Interviewer: What is the target?

Designer: A copper-binding protein from Ramlibacter, possibly just one domain of it. The binder is a nanobody.

Interviewer: Here are the sequences, numbered sequentially along each chain.

Target: MAAAFQVQVDAHALTLPVESQGAIQVAQATPPFVNAEVTEVDESAGLVTLQHEDIPNLNMPAMVMPFEVADKKMLQGLKAGDRIRAQFDTVDGKMLLIRLERAR

Starting nanobody: EVQLVESGGGLVQAGGSLRLSCAASGRTEGVYLYGWFRQAPGKERTFVARIITLGGFTYYADSVKGRFTISRDNAKNTVYLQMNSLKPEDTAIYYCAALGPRRGGPPEEYWGQGTQVTVSS

This is the structural model for those sequences.
Amino acid sequence: MAAAFQVQVDAHALTLPVESQGAIQVAQATPPFVNAEVTEVDESAGLVTLQHEDIPNLNMPAMVMPFEVADKKMLQGLKAGDRIRAQFDTVDGKMLLIRLERAR
Amino acid sequence: EVQLVESGGGLVQAGGSLRLSCAASGRTEGVYLYGWFRQAPGKERTFVARIITLGGFTYYADSVKGRFTISRDNAKNTVYLQMNSLKPEDTAIYYCAALGPRRGGPPEEYWGQGTQVTVSS
């Protein structure tokens, strides 16, 4: 039994880029922020289930799906019903939530 | 629970084609996506392709783009991997996988037994 889809990935935590306040775009290498609503959080497993918009860089349509986060600490204080903006990336085919921000 | 059974592997000459099949059974209505992974001798298992059940959206590893096509027949509950222009480096055991919900717990990954593909030069 191998855990391959959403597990066994080096967390590639992109710390907040200099552009978090806008202005200079880092071309093509920066995944877009995608709006989402949290439907379930499993902090100990490092998983969050999201009702999310299309995720262009993963060619993934709007749907409800669980994601592994790059760092479990990102889930601290997050609860069902919260609205977030999230960035996703792939490492060897694993789809990770690499950054999230609360939205109002 | 979801059960996955791969078939269609075999020996093929470089430049040739094969189509792998993955028959899914059990509680498949909740599956989010299906995928193909492969493991060459002495190497880690690596991603090949996946297909989202909602809308059939696909995603491919760079090494197979343009040569491999993942598809799904909803009526047969079967996922395919059409492999064209095969190269010796495509030699591996190919595994079908699925990600689906689990009652009362985190999402669960389901894996098939694997099917051998050997590409000779």

Where is the site?

Designer: The nanobody's CDR1 and CDR2 loops meet the target's Leu58 to Pro66, a stretch rich in methionine and proline, while CDR3 and the framework reach the target's Ala4 and Phe5. All structures and outcomes here are predictions, with no experimental measurements behind them.

Interviewer: Each round mutates the baseline, the best nanobody so far. What does P106L+E109L do?

Designer: Predicted affinity decreases sharply, and no reliable pose emerges. In CDR3, Pro106 only grazes the target, but Glu109 lies against target Phe5 and hydrogen-bonds to its backbone. A leucine side chain cannot make that bond.

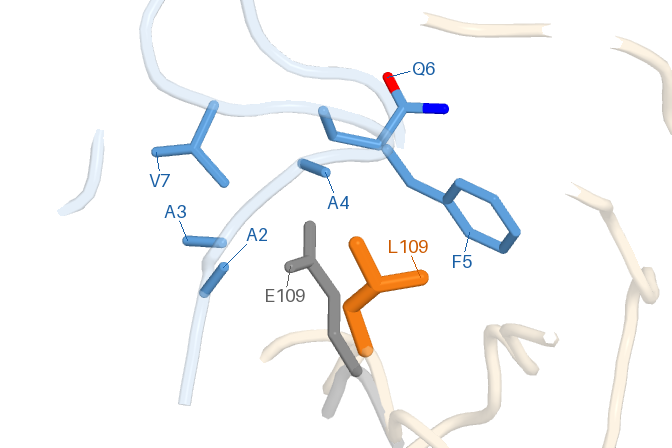
E109L overlaid on the baseline pose near target Ala4, Phe5 and Gln6, with the old side chain gray, the new one orange and target residues blue. Dashes in these pictures mark polar contacts in a single prediction; a bond that most other predictions lack is treated as absent in the text.

Interviewer: What about G35N+I52N?

Designer: It is much less likely to bind, by the model, which cannot place it confidently. Ile52 in CDR2 rests on target Pro61 and Met63, nonpolar partners that probably suit asparagine poorly. Asn35 also adds bulk where CDR1 skims target Phe5.

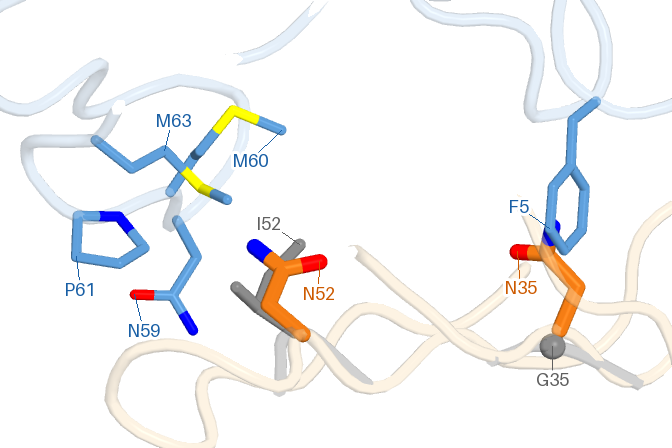
G35N+I52N overlaid on the baseline pose near target Phe5, Pro61 and Met63.

Interviewer: And A98L+L99I, in CDR3?

Designer: That is predicted to weaken binding greatly, leaving the pose uncertain. Both original residues lie by target Phe5, Leu99 more closely. A larger residue at 98 or branching near the backbone at 99 may distort the loop.

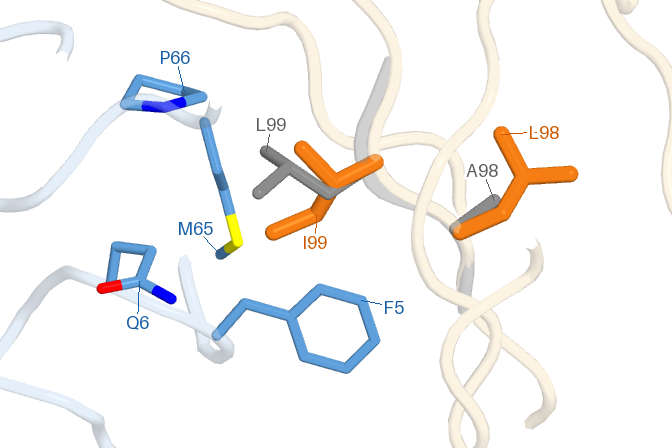
A98L+L99I overlaid on the baseline pose near target Phe5, Met65 and Pro66.

Interviewer: How does L33Y+L54I fare?

Designer: Predicted affinity increases, and this becomes the baseline. Leu33 in CDR1 touches target Phe5, whereas Tyr33 lies against target Met65 and Met95. Ile54 keeps leucine's contact with target Met63, and the nanobody's Arg50 now also reaches Met95. Aromatic rings pair well with methionine sulfur, which may help, though the two mutations share the credit.

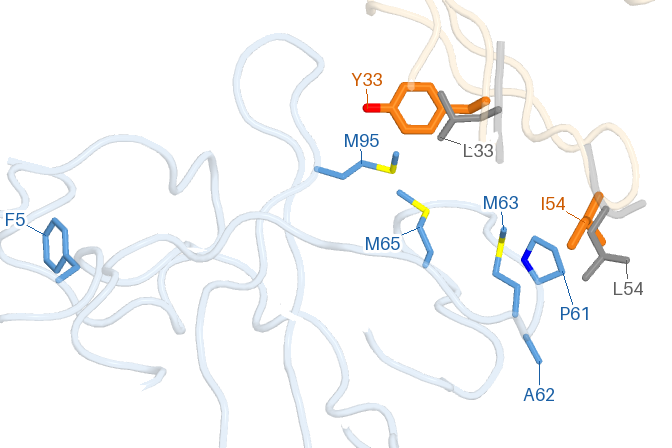
L33Y+L54I with target Phe5, Met63, Met65 and Met95.

Interviewer: What happens with I54L+G55I?

Designer: It is computed to be strongly unfavorable, with no dependable pose. Leucine at 54 already fits against target Met63 in the starting design, so suspicion falls on losing Gly55. It has no steady target contact, but may allow a CDR2 turn that isoleucine resists.

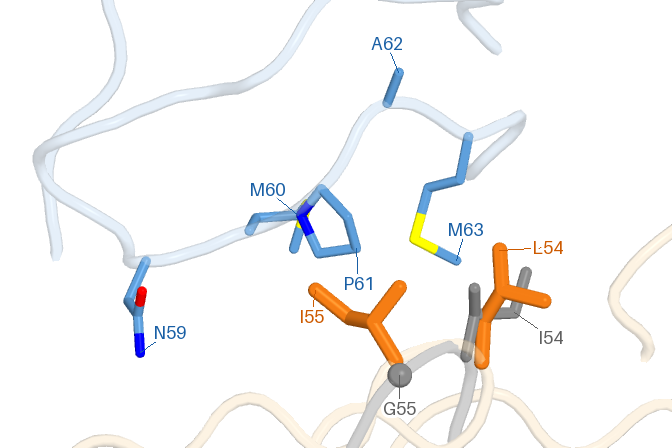
I54L+G55I overlaid on the baseline pose near target Pro61, Ala62 and Met63.

Interviewer: And Y32N+R50K?

Designer: Predicted affinity falls steeply, and the pose is unresolved. Asparagine lacks the ring that Tyr32 sets on target Met65 and Pro66. Lysine keeps Arg50's charge but may not reproduce its hydrogen bond to the target's Leu58 backbone or its contact with Met95.

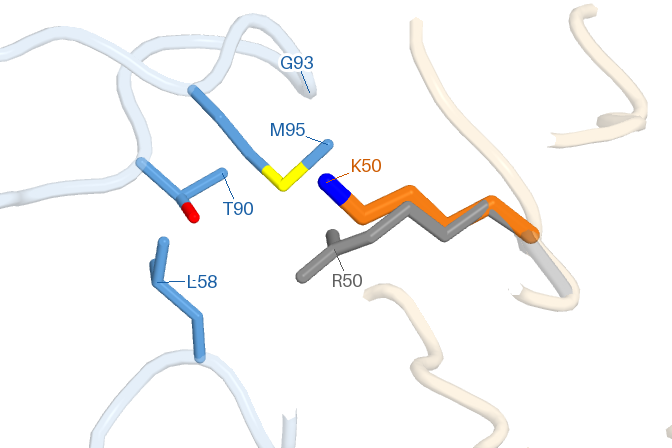
R50K overlaid on the baseline pose near target Leu58, Thr90 and Met95.

Interviewer: What comes of I52Y+F57T, both in CDR2?

Designer: The pair is predicted to strengthen binding greatly and is carried forward. Where Ile52 touches target Met63, Tyr52 spans target Asn59, Met60 and Pro61 and hydrogen-bonds to the Leu58 backbone. Thr57 trades phenylalanine's packing on target Asn59 and Pro61 for a hydrogen bond to the Asn59 backbone. Both new side chains carry hydroxyls, which plausibly suit this exposed backbone.

Interviewer: Do the neighbors respond?

Designer: Yes. The nanobody's Arg50 gives up its bond to target Leu58, and its Tyr59 moves from target Thr90 to Leu58. Its Tyr32 and Ile54 pick up target Met63 and Pro61, respectively.

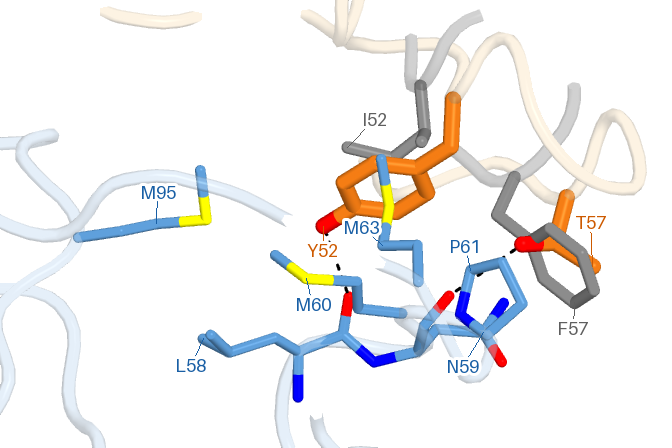
I52Y+F57T with target Leu58, Asn59, Met60 and Pro61.

Interviewer: What does Y33F+T57Y give?

Designer: A design less likely to bind, by the model. Phe33 retains the contacts with target Met65 and Met95, and the nanobody's Phe47 gains one with target Asp92. But Tyr57 leans on target Pro61 in place of threonine's hydrogen bond to target Asn59, which may be the cost.

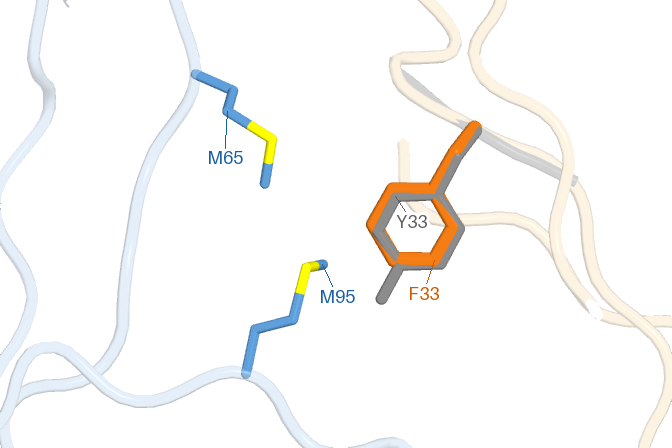
Y33F with target Met65 and Met95.

Interviewer: And T57L+Y59F?

Designer: Predicted affinity decreases markedly, without a trustworthy pose. Both mutations strip a hydroxyl from CDR2. Thr57 bonds to target Asn59, while Tyr59 packs against target Leu58, as phenylalanine might too, so position 57 seems the likelier cause.

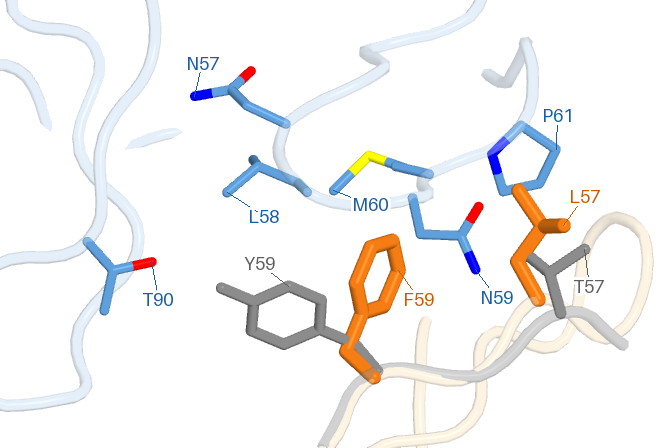
T57L+Y59F overlaid on the baseline pose near target Leu58, Asn59 and Pro61.

Interviewer: How about Y52I+L99S?

Designer: That is computed to be highly unfavorable, and no pose is convincing. Isoleucine cannot supply Tyr52's hydrogen bond to target Leu58, and Phe57, its earlier companion, is gone. Leu99 only brushes target Met65 and Pro66, though serine there might alter CDR3.

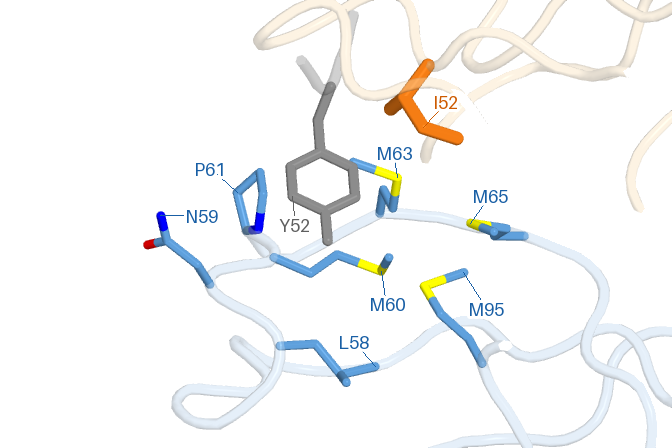
Y52I with target Leu58, Asn59, Met60 and Pro61.

Interviewer: And Y33F+Y52I?

Designer: It is far less likely to bind, by the model, and has no settled pose. Phe33 can reach target Met65 and Met95, as Y33F+T57Y shows, so losing Tyr52's ring and hydroxyl is the more plausible explanation.

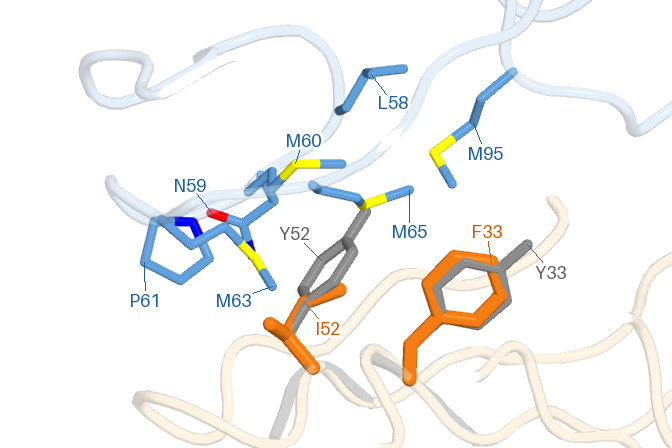
Y33F+Y52I overlaid on the baseline pose near target Leu58, Pro61, Met65 and Met95.

Interviewer: What does the round with Y32L+T58Q show?

Designer: A large drop in predicted affinity, with the placement uncertain. Leucine may cover target Met63, Met65 and Pro66 less well than Tyr32 does. The nanobody's Thr58 bonds to target Asn59 through its own backbone, so any harm from glutamine is probably indirect.

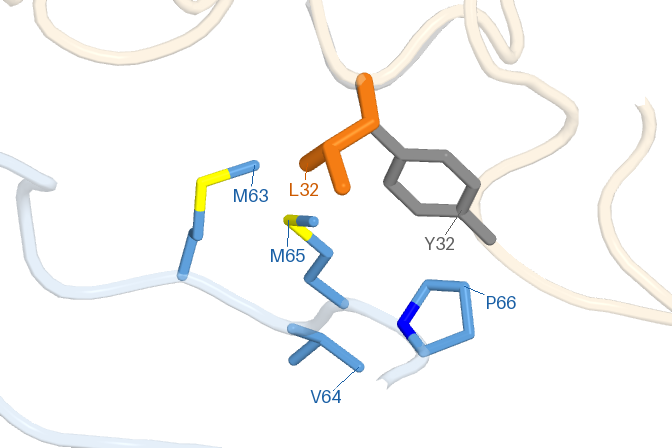
Y32L overlaid on the baseline pose near target Met63, Met65 and Pro66.

Interviewer: What about I54F+L99M?

Designer: These are predicted to weaken binding severely, yielding no credible pose. Ile54 nestles against target Pro61 and Met63, where a rigid ring may not fit. Leu99 has little target contact, so the contacts say little about methionine there.

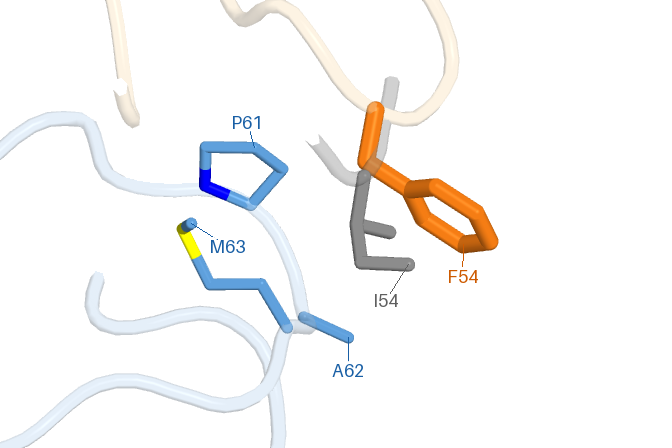
I54F with target Pro61, Ala62 and Met63.

Interviewer: And Y32W+I54L?

Designer: Predicted affinity decreases. Trp32 keeps tyrosine's contacts with target Met63, Met65 and Pro66 and adds a hydrogen bond to the Val64 backbone. Leu54 holds target Met63 but loses Pro61. The change at 54 may outweigh the new bond, although this round cannot separate them.

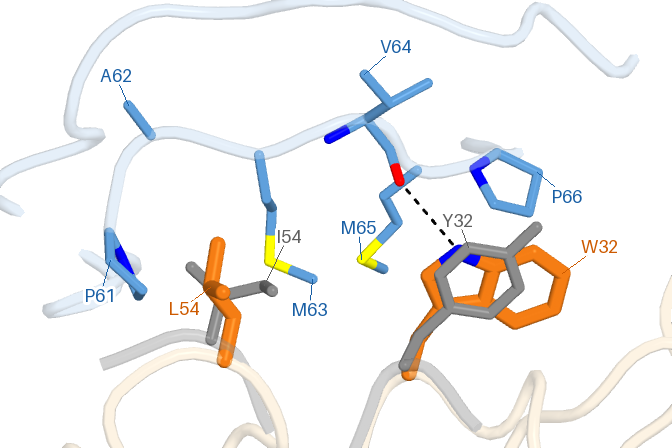
Y32W+I54L with target Pro61, Met63, Val64, Met65 and Pro66.

Interviewer: How does T58Y+L99F turn out?

Designer: It is computed to be unfavorable. Tyr58 preserves the backbone bond to target Asn59, Phe99 loses leucine's faint touch on the target, and the nanobody's Arg102 gains a salt bridge with target Glu40. These contacts do not explain the decline.

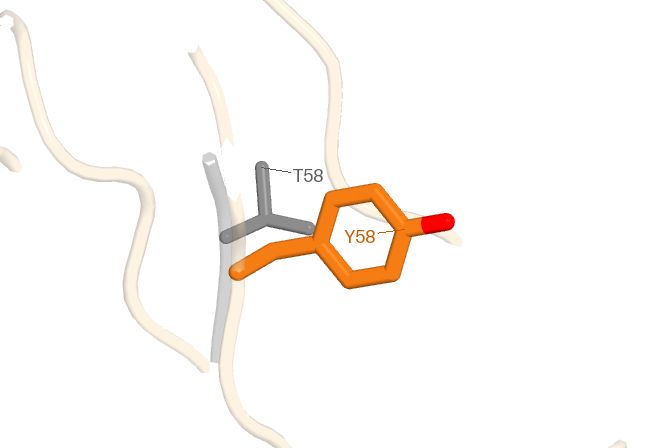
T58Y, with no target residue near enough to be drawn.

Interviewer: What of Y32F+R50P?

Designer: The nanobody is much less likely to bind, by the model, and its pose is undetermined. Phe32 keeps a ring for the target's methionines, but proline replaces the Arg50 side chain that touches target Met95. It also removes a backbone NH, possibly disrupting the strand leading into CDR2.

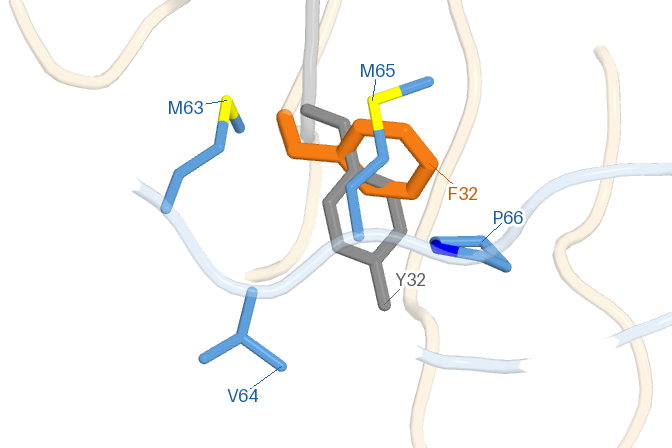
Y32F overlaid on the baseline pose near target Met63, Met65 and Pro66.

Interviewer: And Y32F+Y52V?

Designer: Predicted affinity drops heavily, again with no reliable pose. Valine is probably too short to replace Tyr52 along target Leu58 to Pro61, and it has no hydroxyl. Phe32 appears in both these rounds, so it may contribute too.

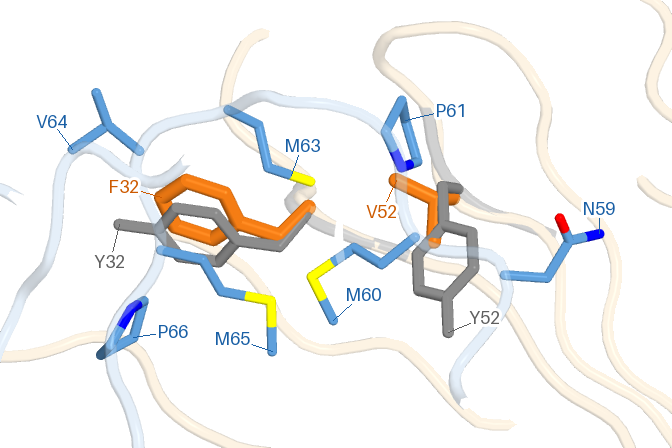
Y32F+Y52V overlaid on the baseline pose near target Asn59, Pro61, Met63 and Met65.

Interviewer: What does Y32W+T58S do?

Designer: It is predicted to strengthen binding and becomes the baseline. Trp32 again covers target Met63, Met65 and Pro66 and bonds to the Val64 backbone, presumably through its ring NH. Ser58 keeps the backbone bond to target Asn59, and the nanobody's Pro107 gains target Leu47. Ile54 loses target Pro61, so that loss alone is unlikely to explain Y32W+I54L. Neither mutation is tested alone.

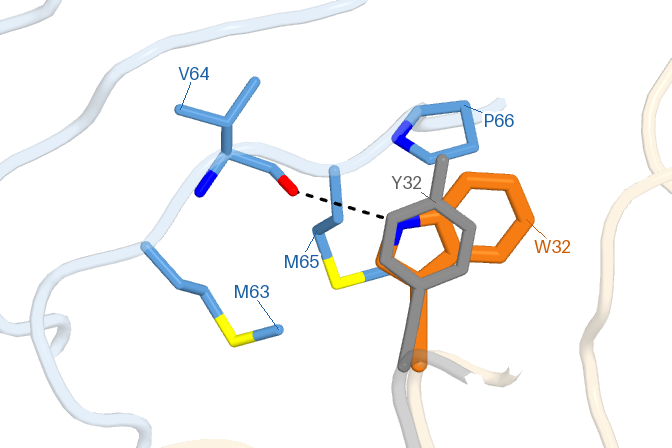
Y32W with target Met63, Val64, Met65 and Pro66.

Interviewer: And Y33M+S58K?

Designer: That is computed to be very unfavorable, with no clear pose. Flexible methionine may support target Met65 and Met95 less well than Tyr33's ring. Lysine puts a long, charged side chain at nanobody position 58, beside the backbone bond to target Asn59.

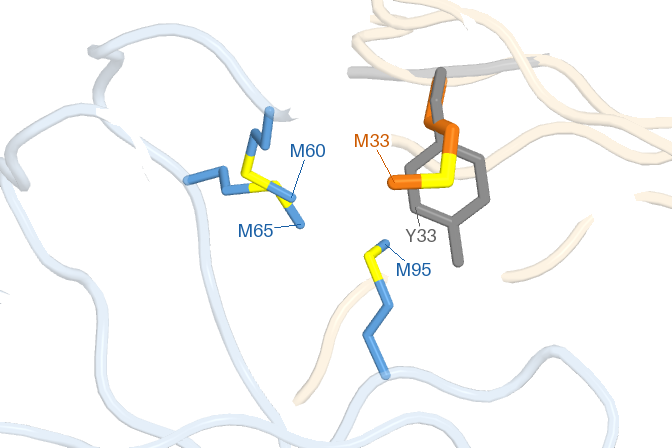
Y33M overlaid on the baseline pose near target Met60, Met65 and Met95.

Interviewer: Which design comes out best overall?

Designer: The one carrying Y32W+L33Y+I52Y+L54I+F57T+T58S. Its predicted affinity is far above the start's, and its modelled interface is confident. The contacts with target Phe5 are gone, and the nanobody's Glu109 now forms a salt bridge with target Lys94.

Final nanobody: EVQLVESGGGLVQAGGSLRLSCAASGRTEGVWYYGWFRQAPGKERTFVARIYTIGGTSYYADSVKGRFTISRDNAKNTVYLQMNSLKPEDTAIYYCAALGPRRGGPPEEYWGQGTQVTVSS

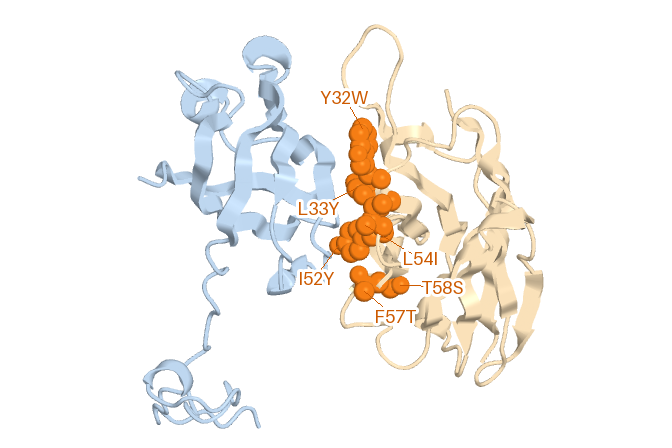
The whole final complex, with the target pale blue, the nanobody pale orange and the mutated side chains as orange spheres.

Interviewer: So what does this target want from a binder?

Designer: The predictions favor aromatic rings on its methionines and hydrogen bonds to its exposed backbone. In CDR1, that means tryptophan at 32, covering target Met63, Met65 and Pro66 and bonding to Val64, and tyrosine at 33 against target Met65 and Met95. In CDR2, they favor tyrosine at 52 and threonine at 57 for the target's Leu58 and Asn59 backbone, isoleucine at 54 against target Met63, and a small residue such as serine at 58. The nanobody's Arg50 and Tyr59 add support on target Met95 and Leu58.

Interviewer: And what should be avoided?

Designer: The predictions argue against nonaromatic replacements for the rings at nanobody positions 32, 33 and 52, large side chains at 57 or 58, and bulk at Gly55. The nanobody's Glu44 also sits near the like-charged target Asp92, a possible liability that no round tests. Since mutations always come in pairs, each single-position preference remains an inference.